# A nanobody against an Actinomycetes aldo/keto reductase

Target, an aldo/keto reductase from Actinomycetes (possibly a single domain): MSIEPPAGTITIAGKTVSRLGFGTMRLTGPGTWGHPEDFTTAVCVLRQAVNAYGITHIDTADAYGPHTAEALIRHALYPYPDDVLVATKVGMIRPAPHVWAPHGHPGYLRACVEASLRRLGRERLDLCYLHRIDPKVPIEDQLGTLQALKSEGKIGHIGLSKVTSEDIRLAGKYIAVAAVQNVLNVRDNFDPALELCRDLG

Starting nanobody, numbered sequentially along the chain: EVQLVESGGGLVQPGGSLTLSCAASGFTFSSYSMAWYRQAPGKKRELVAGIFDDGITFYMDSVKGRFTISRDNAKNSVYLQMNSLRAEDTAVYYCAARDLRDRYYLDYWGQGTLVTVSS

Predicted starting complex, target first:
């Protein structure tokens, strides 16, 4: 049975997916830490999003939990329907509940991608975001690492999270940016990065 | 017909150890993700640990470091090694299986085995 997604479709990372995605940050414990209190319900919600509501864009990160959101997604959806895009993120460490820090060292980013492949049960991450640009590491080293992983077949497409229009243009000098994710809500209707992404297509 | 039969439950003292077994039949065991759940009196059934078809495991925080899930595909069996048992581990333990080829992600359940941790 084919279910029409609520807001139509869009192409991301070479896949036609639902325009509305499902973010998994809330499928963790307090402080975005550990497993959700009711794991069975979290699994059911995720499966319903896919099977009942036609959501084919699932967004996660290795920092959610940390790692527990990726494990929950694998438990709920593996071996993933062909039409479902699972996007994850790397480059953010979690020293404690509620604490987030960028970490863009090339060796770390590589290790994170390889670990996410194992946790998700994938040989390639269709879409992998740099979660935050680490200001302490040259941007070309961070992006170059992701590009090398893409060239190795471990990443299909590279995205950027929480970036400015200037960041996107600069990143474009080093890699093909397939997607951008920024916080957008009704109070923050302006997002220059969103307008740039529409122009770039 | 999918069947899951748990065994190995019993009475054990706090700090003790126990190994639960789940024998599976009626399906291609290596194609299934396996898990242990538990249900204490008056509580909801909760996940304890899981193991995917490729052997990757995950654990709920309450048992991490104390419990180990494993599988033996040749014997169509999944195990839960429980160490450093506590009174709050008292529950009926259930083996669960999910057919990774089933798009609807239906779970199959065993009948359960009682574990009582009491001094």
């Amino acid at each position: 049975m084919s279910i029409e997604p609520p807001a139509g479709t869009i192409t991301i990372a070479g896949k036609t997916v639902s325009r509305l995605g499902f973010g998994t940050m809330r499928l963790t414990g307090p402080g975005t830490w550990g497993h959700p209190e009711d794991f069975t319900t979290a699994v059911c919600v995720l499966r319903q999003a896919v099977n009942a509501y036609g959501i084919t864009h699932i967004d996660t990160a290795d920092a959610y939990g940390p790692h527990t959101a990726e494990a929950l997604i694998r438990h709920a959806l593996y071996p993933y329907p062909d039409d479902v895009l699972v996007a994850t993120k790397v480059g953010m460490i979690r020293p404690a509940p509620h604490v987030w820090a960028p970490h863009g060292h090339p060796g770390y980013l590589r290790a994170c991608v390889e670990a996410s492949l194992r946790r998700l049960g994938r040989e390639r991450l269709d879409l992998c975001y740099l979660h935050r640009i680490d200001p302490k590491v040259p941007i070309e080293d961070q992006l170059g690492t992701l590009q090398a992983l893409k060239s190795e077949g471990k990443i299909g497409h590279i995205g950027l999270s929480k970036v400015t229009s200037e960041d996107i243009r600069l990143a474009g000098k080093y890699i093909a940016v397939a997607a951008v994710q920024n916080v957008l809500n009704v109070r923050d209707n302006f997002d220059p990065a969103l307008e740039l992404c529409r122009d770039l297509g | 017909e999918v069947q899951l039969v748990e065994s190995g439950g019993g009475l054990v003292q706090p700090g003790g150890s126990l190994t639960l077994s789940c024998a599976a039949s009626g399906f291609t065991f290596s194609s299934y993700s396996m898990a242990w759940y538990r249900q204490a009196p008056g509580k909801k059934r909760e996940l304890v640990a899981g193991i995917f078809d490729d052997g990757i495991t995950f654990y709920m925080d309450s048992v991490k470091g104390r419990f180990t899930i494993s599988r033996d595909n040749a014997k169509n069996s999944v195990y839960l090694q429980m160490n450093s048992l506590r009174a709050e581990d008292t529950a009926v333990y259930y083996c669960a299986a999910r057919d990774l080829r089933d798009r609807y992600y239906l779970d199959y359940w065993g009948q359960g085995t009682l574990v009582t941790v009491s001094s």

Every verdict on binding comes from a predicted interface, so structures and outcomes alike were computed rather than measured.

## Position 56 in CDR2

The first variant combined I56R in the nanobody's CDR2 with R103N in its CDR3. Neither original residue had an identifiable partner, because the starting design could not be placed reliably on the target. In predicted binding, the variant underperformed the starting design, which remained the template for further replacements. It could not be placed reliably either, so no contacts explain the decline.

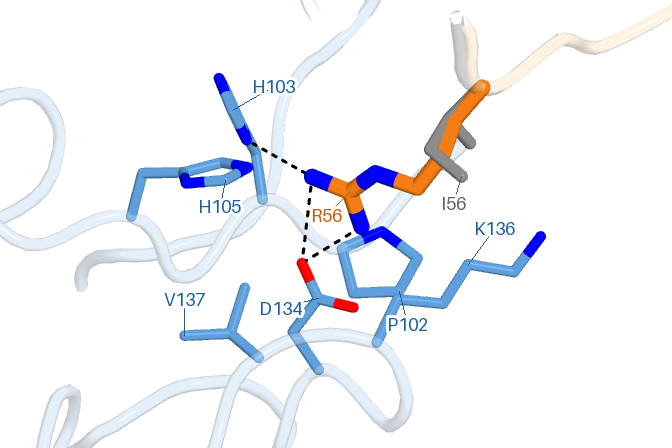
I56R near target P102, H103, H105 and D134, with the old side chain gray, the new one orange and target residues blue, as in all close-ups. Each close-up shows one of several predicted models, with close polar atoms joined by dashes; the text follows the consensus of the predictions, so the two can differ.

I56L exchanged the same isoleucine, still without a defined partner, for its isomer. In the prediction, this variant looked like a better binder than the template and took its place. The nanobody now had a defined position, with L56 lying against target R118 and R119. Arginine has a hydrocarbon stretch beneath its charged tip, and leucine, which branches farther from the backbone than isoleucine, may have fitted that surface more comfortably.

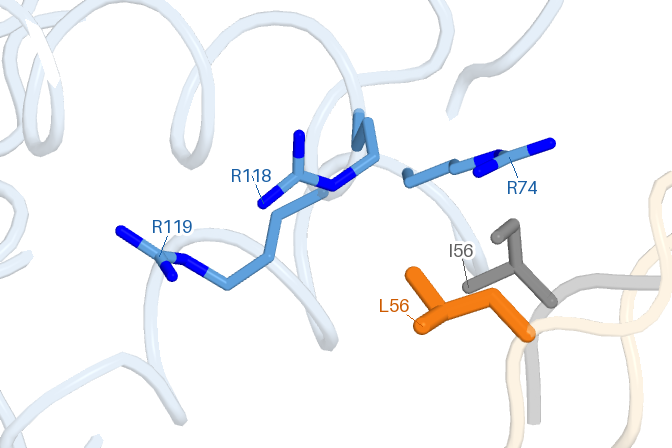
I56L with target R74, R118 and R119.

## The center of CDR3

L100F and Y104E were introduced together in CDR3. L100 had rested on target Y78 and P79, while Y104 had no consistent contact. The resulting interface was predicted to bind better, and both replacements entered the template.

F100 reached target R47, V50, N51, L77 and P81, and its backbone formed a hydrogen bond with the backbone of target Y78. E104 had no consistent partner. The contacts also shifted elsewhere: framework Y37 and the backbone of framework R45 gained hydrogen bonds to target H75 and T40, respectively, while nanobody R98 and Y105 lost some contacts. The larger ring plausibly filled the space between the target's helices and the adjoining loop, although this variant did not separate its effect from that of Y104E.

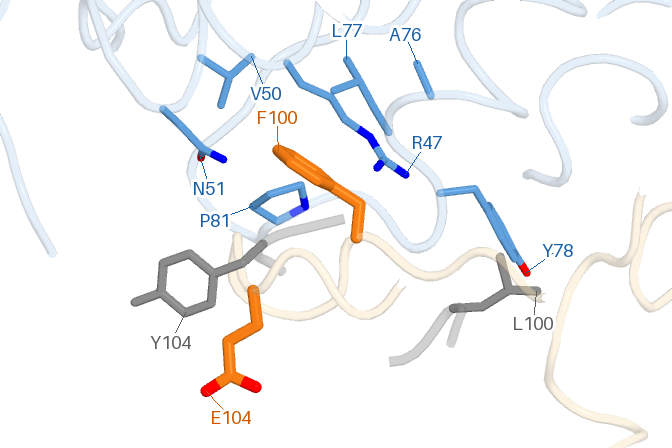
L100F and Y104E with target R47, V50, N51, L77, Y78 and P81.

The next variant paired R98K with F100P. Nanobody R98 had packed against and hydrogen-bonded to target H75, close to the like charge of target R47, and F100 had made the contacts just described. The model expected binding to fall sharply, and the template was kept. No reliable arrangement of the complex remained. Proline has neither an aromatic ring nor a backbone NH, and it restricts loop shape, making it a reasonable suspect, but the lysine may also have contributed.

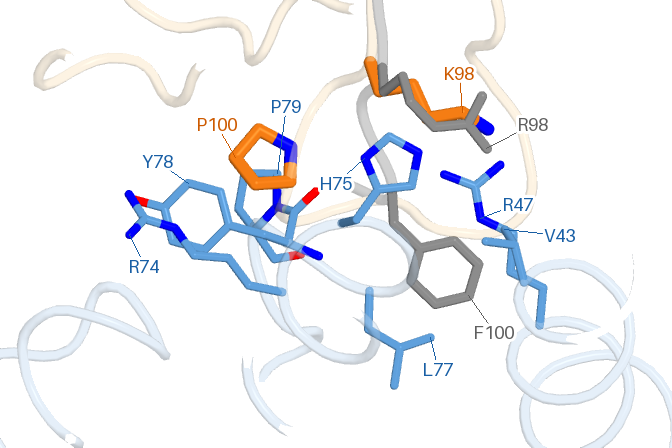
R98K and F100P with target R47, H75, L77 and Y78.

D99S replaced a CDR3 aspartate that had only grazed target R47, Y78 and P79. The predicted effect was favorable, and S99 was carried forward. Its backbone hydrogen-bonded to target R47, nanobody R98 gained packing against target V43 and R47, and nanobody F58 reached target H35. Framework Y37, R45 and M60 lost contacts in exchange. A small, neutral residue may have let the loop settle more closely against the helix bearing target R47.

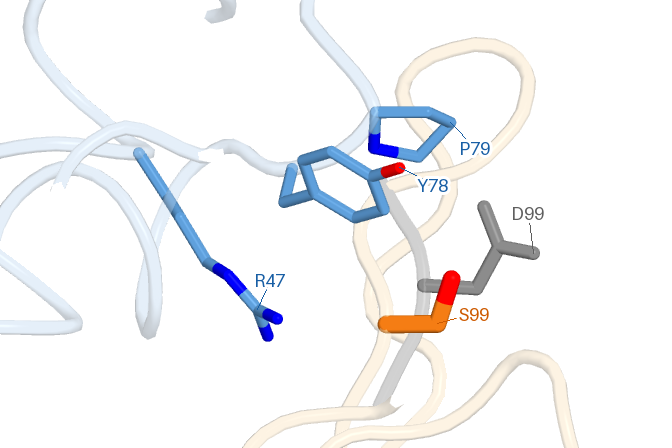
D99S with target R47, Y78 and P79.

F100H put a smaller, more polar ring where phenylalanine had sat among target R47, V50, N51, L77 and P81. Its computed binding underperformed the template's by a wide margin, so F100 stayed. H100 touched only target P79, and the backbone hydrogen bonds from nanobody positions 99 and 100 were both gone. Histidine probably suited this partly hydrophobic site poorly, letting the loop slip despite some contacts gained elsewhere.

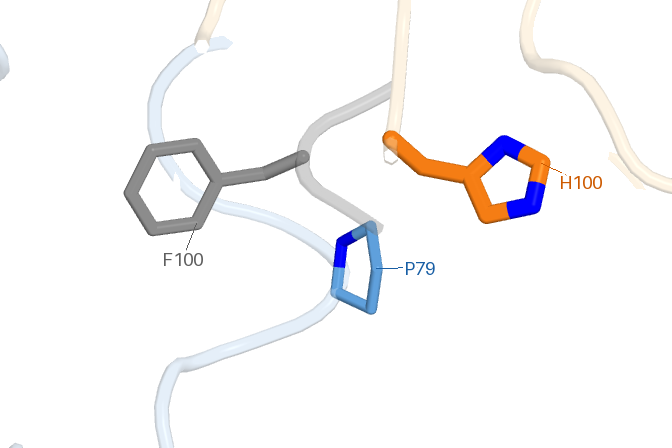
F100H with target P79.

## CDR2, CDR1 and the flanks of CDR3

D54Y and F58H changed CDR2 at two points. D54 had formed a salt bridge with target R74, and F58 had lain against target H35, F39 and H75. The modelled variant looked like a far worse binder than the template and was set aside. It had no dependable position on the target. The loss of the charge pair, the more polar ring at 58, or both could have been responsible.

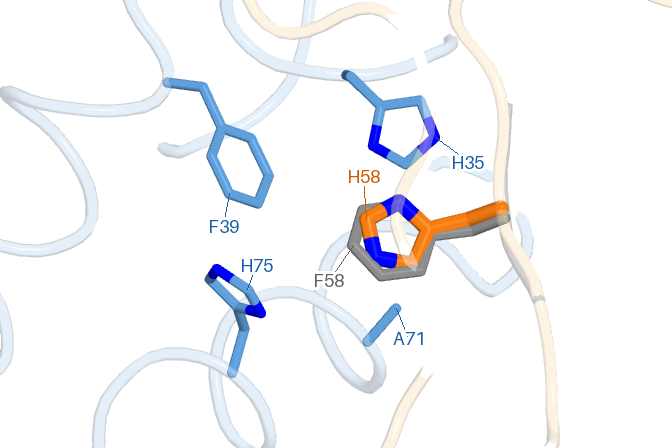
F58H with target H35, F39, A71 and H75.

L106W enlarged a CDR3 residue that had only brushed target R47. The interface was predicted to bind far worse, and leucine was retained. The nanobody could no longer be placed with confidence. So faint an original contact does not explain this, though tryptophan's bulk may have disturbed the shape of the loop.

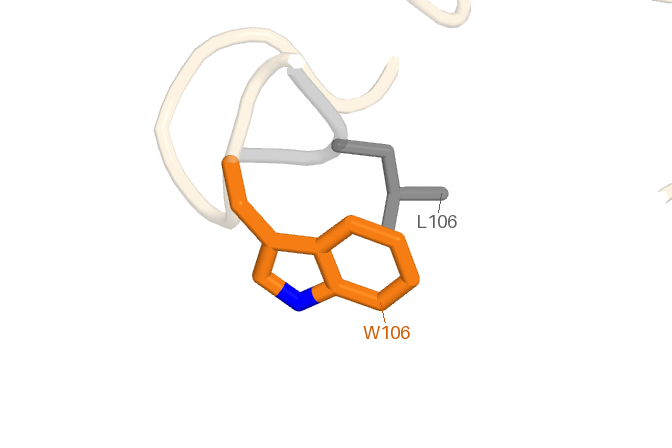
L106W, with no target residue near enough to be drawn.

S99F placed a large ring on the CDR3 residue whose backbone had bonded to target R47. The model expected binding to drop steeply, so the template kept serine. F99 leaned on target P79 instead, the hydrogen bond disappeared, and nanobody R98 lost its packing on target V43 and R47. Together with D99S, this suggested that a small side chain here leaves the backbone room to approach the target.

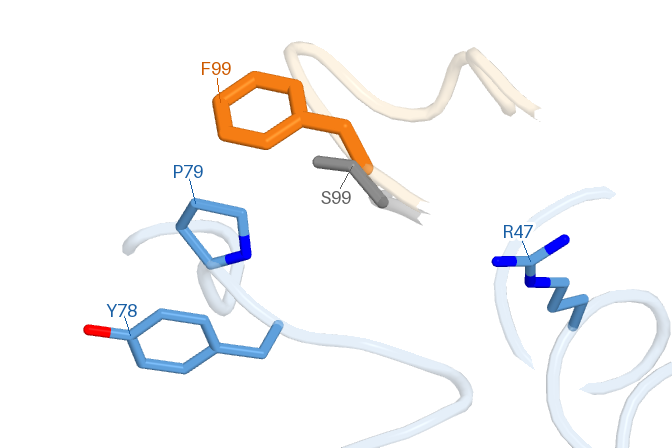
S99F with target R47, Y78 and P79.

R103Q altered a CDR3 arginine that had formed a salt bridge with target D83, packed against target P81, and hydrogen-bonded to target N51 and the backbone of target V50. The predicted effect was strongly unfavorable, and R103 stayed. No well-defined complex emerged. Glutamine can make hydrogen bonds but lacks arginine's reach and charge, which probably mattered here. The earlier variant containing R103N was consistent with this, although it carried another replacement and had a different template.

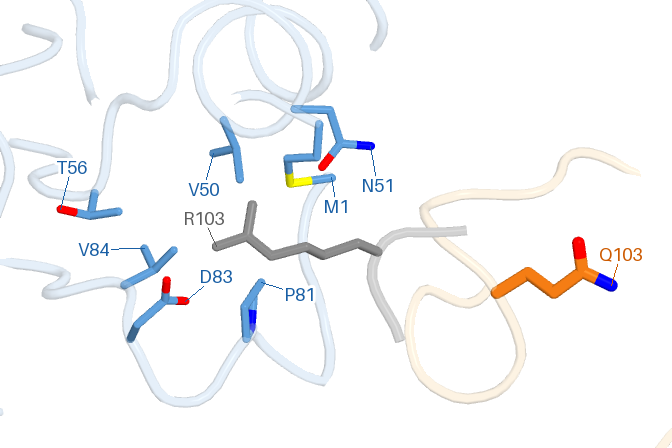
R103Q with target V50, N51, P81 and D83.

D54S changed only the CDR2 aspartate that had paired with target R74. In predicted binding it fell far short of the template and was dropped. The nanobody again lacked a reliable position. Since both small serine and, in the earlier pair, bulky tyrosine accompanied large losses, the missing negative charge was a likelier cause than size.

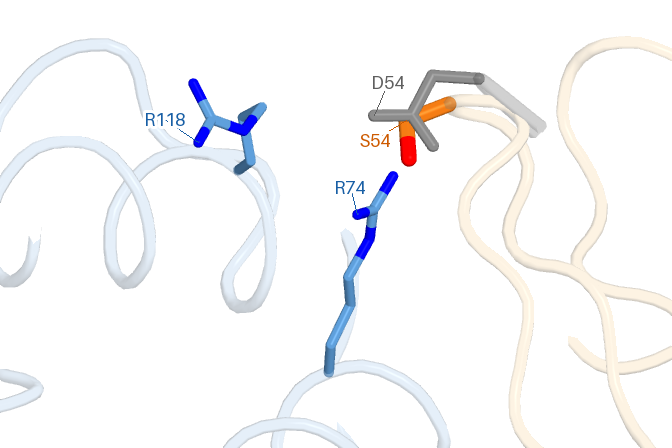
D54S with target R74 and R118.

F52L and F58M exchanged two CDR2 rings for nonaromatic hydrophobic side chains. F52 had covered target A71, R74 and H75, and F58 had met target H35, F39 and H75. The prediction made this look like a much poorer binder, leaving the template unchanged. No trustworthy contacts could be assigned. Flat rings may fit this surface better than flexible chains do, but the two positions were not tested separately.

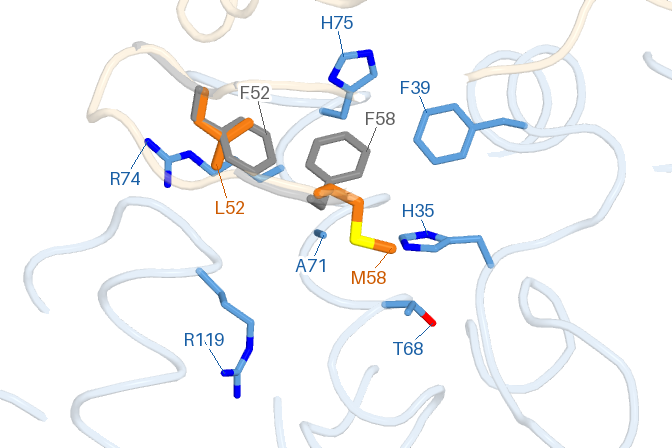
F52L and F58M with target H35, F39, A71, R74 and H75.

S33R lengthened a CDR1 residue that had been in marginal contact with target H75. The computed interface bound far worse, and serine was kept. The variant had no settled placement. A long, positive side chain may have crowded the area around target H75, where nanobody R98 already sat, though there were no contacts to confirm this.

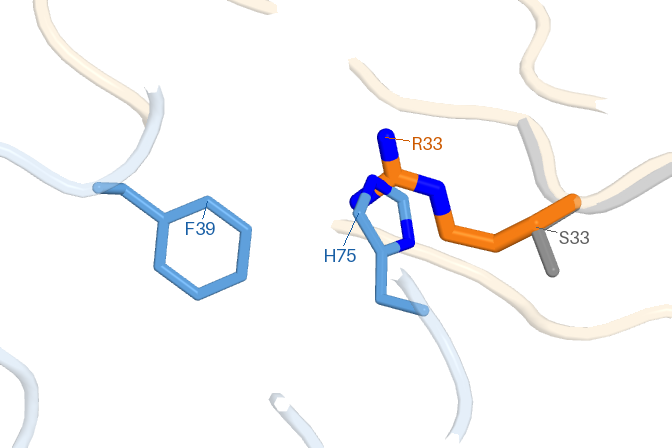
S33R with target F39 and H75.

D107E added one methylene to the CDR3 aspartate that had formed a salt bridge with target R47. Binding was expected to fall substantially, so D107 remained. E107 only skimmed target R47, and nanobody R98 lost its packing on target V43 and R47. New contacts, including those between nanobody D53 and target Y78, did not compensate. With the charge unchanged, the salt bridge apparently depended on side-chain length.

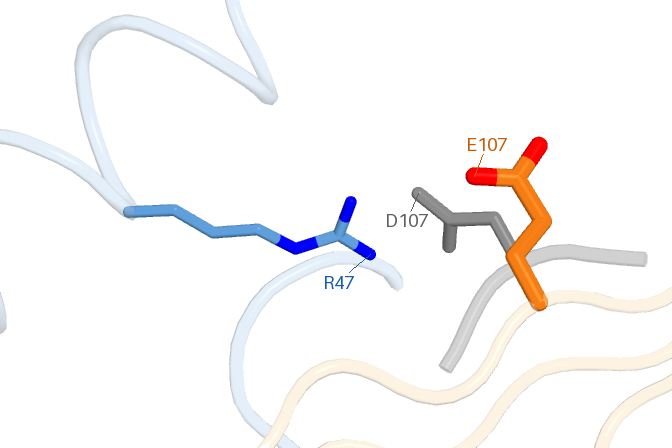
D107E with target R47.

## Around target H75 and L77

R98H replaced the CDR3 arginine that had hydrogen-bonded to target H75 and packed against target V43, R47 and H75, with its charge close to that of R47. The predicted effect was favorable, and this variant became the template. H98 touched only target H75, while framework M60 regained target F39 and nanobody F58 lost target H35. Histidine is mostly uncharged at neutral pH, so relief of repulsion from target R47 may have outweighed the lost contacts.

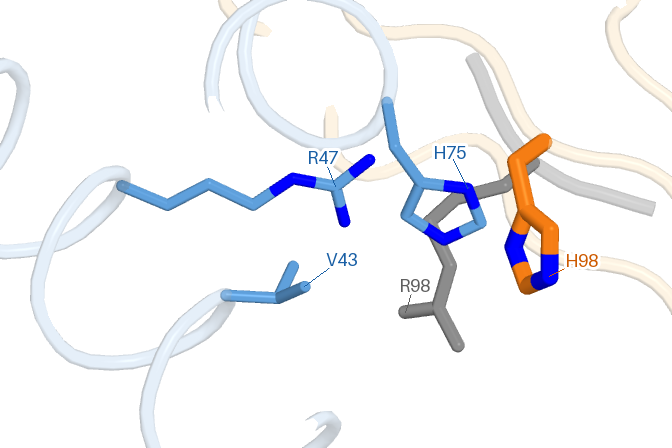
R98H with target V43, R47 and H75.

F58I and H98K were then combined. In the template, nanobody F58 had rested on target F39 and H98 on target H75. The variant's modelled binding underperformed the template's, and neither replacement was kept. I58 made only glancing contacts with target H35, F39, A71 and H75. K98 still met target H75 but returned a positive charge to the vicinity of target R47. Either looser packing or renewed repulsion could account for the decline.

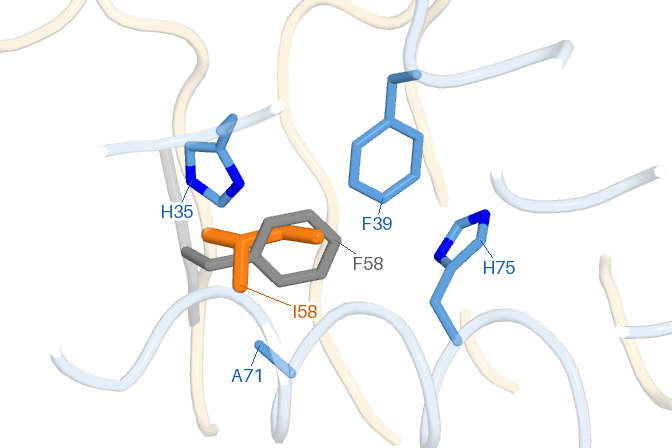
F58I with target H35, F39, A71 and H75.

F100A removed the CDR3 ring that had contacted target R47, V50, N51, L77 and P81. As modelled, the variant looked like a worse binder than the template, which was retained. A100 packed only against target L77 but preserved the backbone hydrogen bond with target Y78. This may be why the penalty was milder than the earlier one for histidine: alanine gave up packing but seemed to leave the backbone in place.

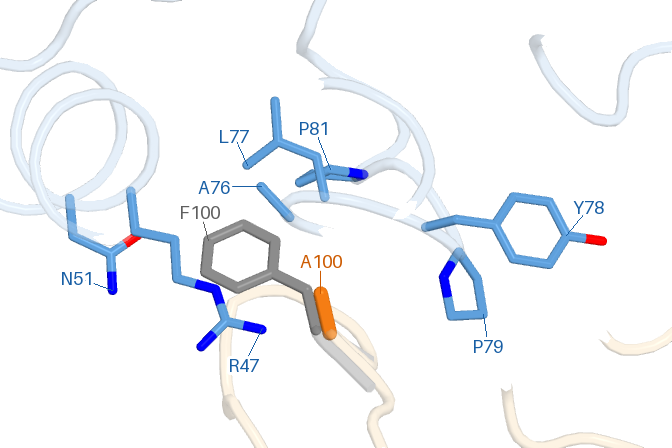
F100A with target R47, N51, L77, Y78 and P81.

## The whole interface

The best design carried I56L, R98H, D99S, L100F and Y104E. It was predicted to bind far better than the starting nanobody, with a confidently modelled interface.

Final sequence: EVQLVESGGGLVQPGGSLTLSCAASGFTFSSYSMAWYRQAPGKKRELVAGIFDDGLTFYMDSVKGRFTISRDNAKNSVYLQMNSLRAEDTAVYYCAAHSFRDREYLDYWGQGTLVTVSS

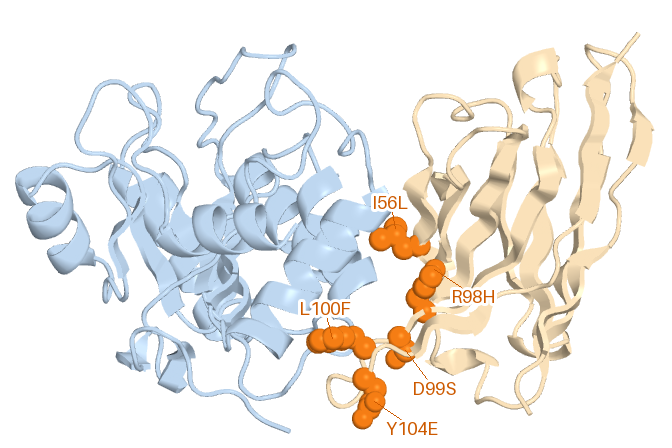
The final complex, with the target pale blue, the nanobody pale orange and side chains that differ from the start as orange spheres.

In CDR3, the predictions favor phenylalanine at 100, with its ring among target R47, V50, N51, L77 and P81 and its backbone bonded to target Y78. Beside it they favor a small residue at 99 and a mostly neutral one, histidine, at 98. Arginine at 103 and aspartate at 107 supply salt bridges to target D83 and R47, respectively.

In CDR2, they favor aspartate at 54, which joins nanobody D53 in pairing with target R74, and leucine at 56 against target R118 and R119. Phenylalanines at 52 and 58 cover target A71, H75 and F39, although the evidence for them comes only from paired replacements. Framework L47 and M60 also rest on target F39, and framework K44 pairs with target D38, but these were never varied.

The predictions argue against bulky side chains at nanobody positions 33, 99 and 106, a polar ring or a much smaller residue at 100, and probably a positive charge at 98. They also disfavor removing the charge at 54 or 103, or lengthening the acid at 107 by even one carbon.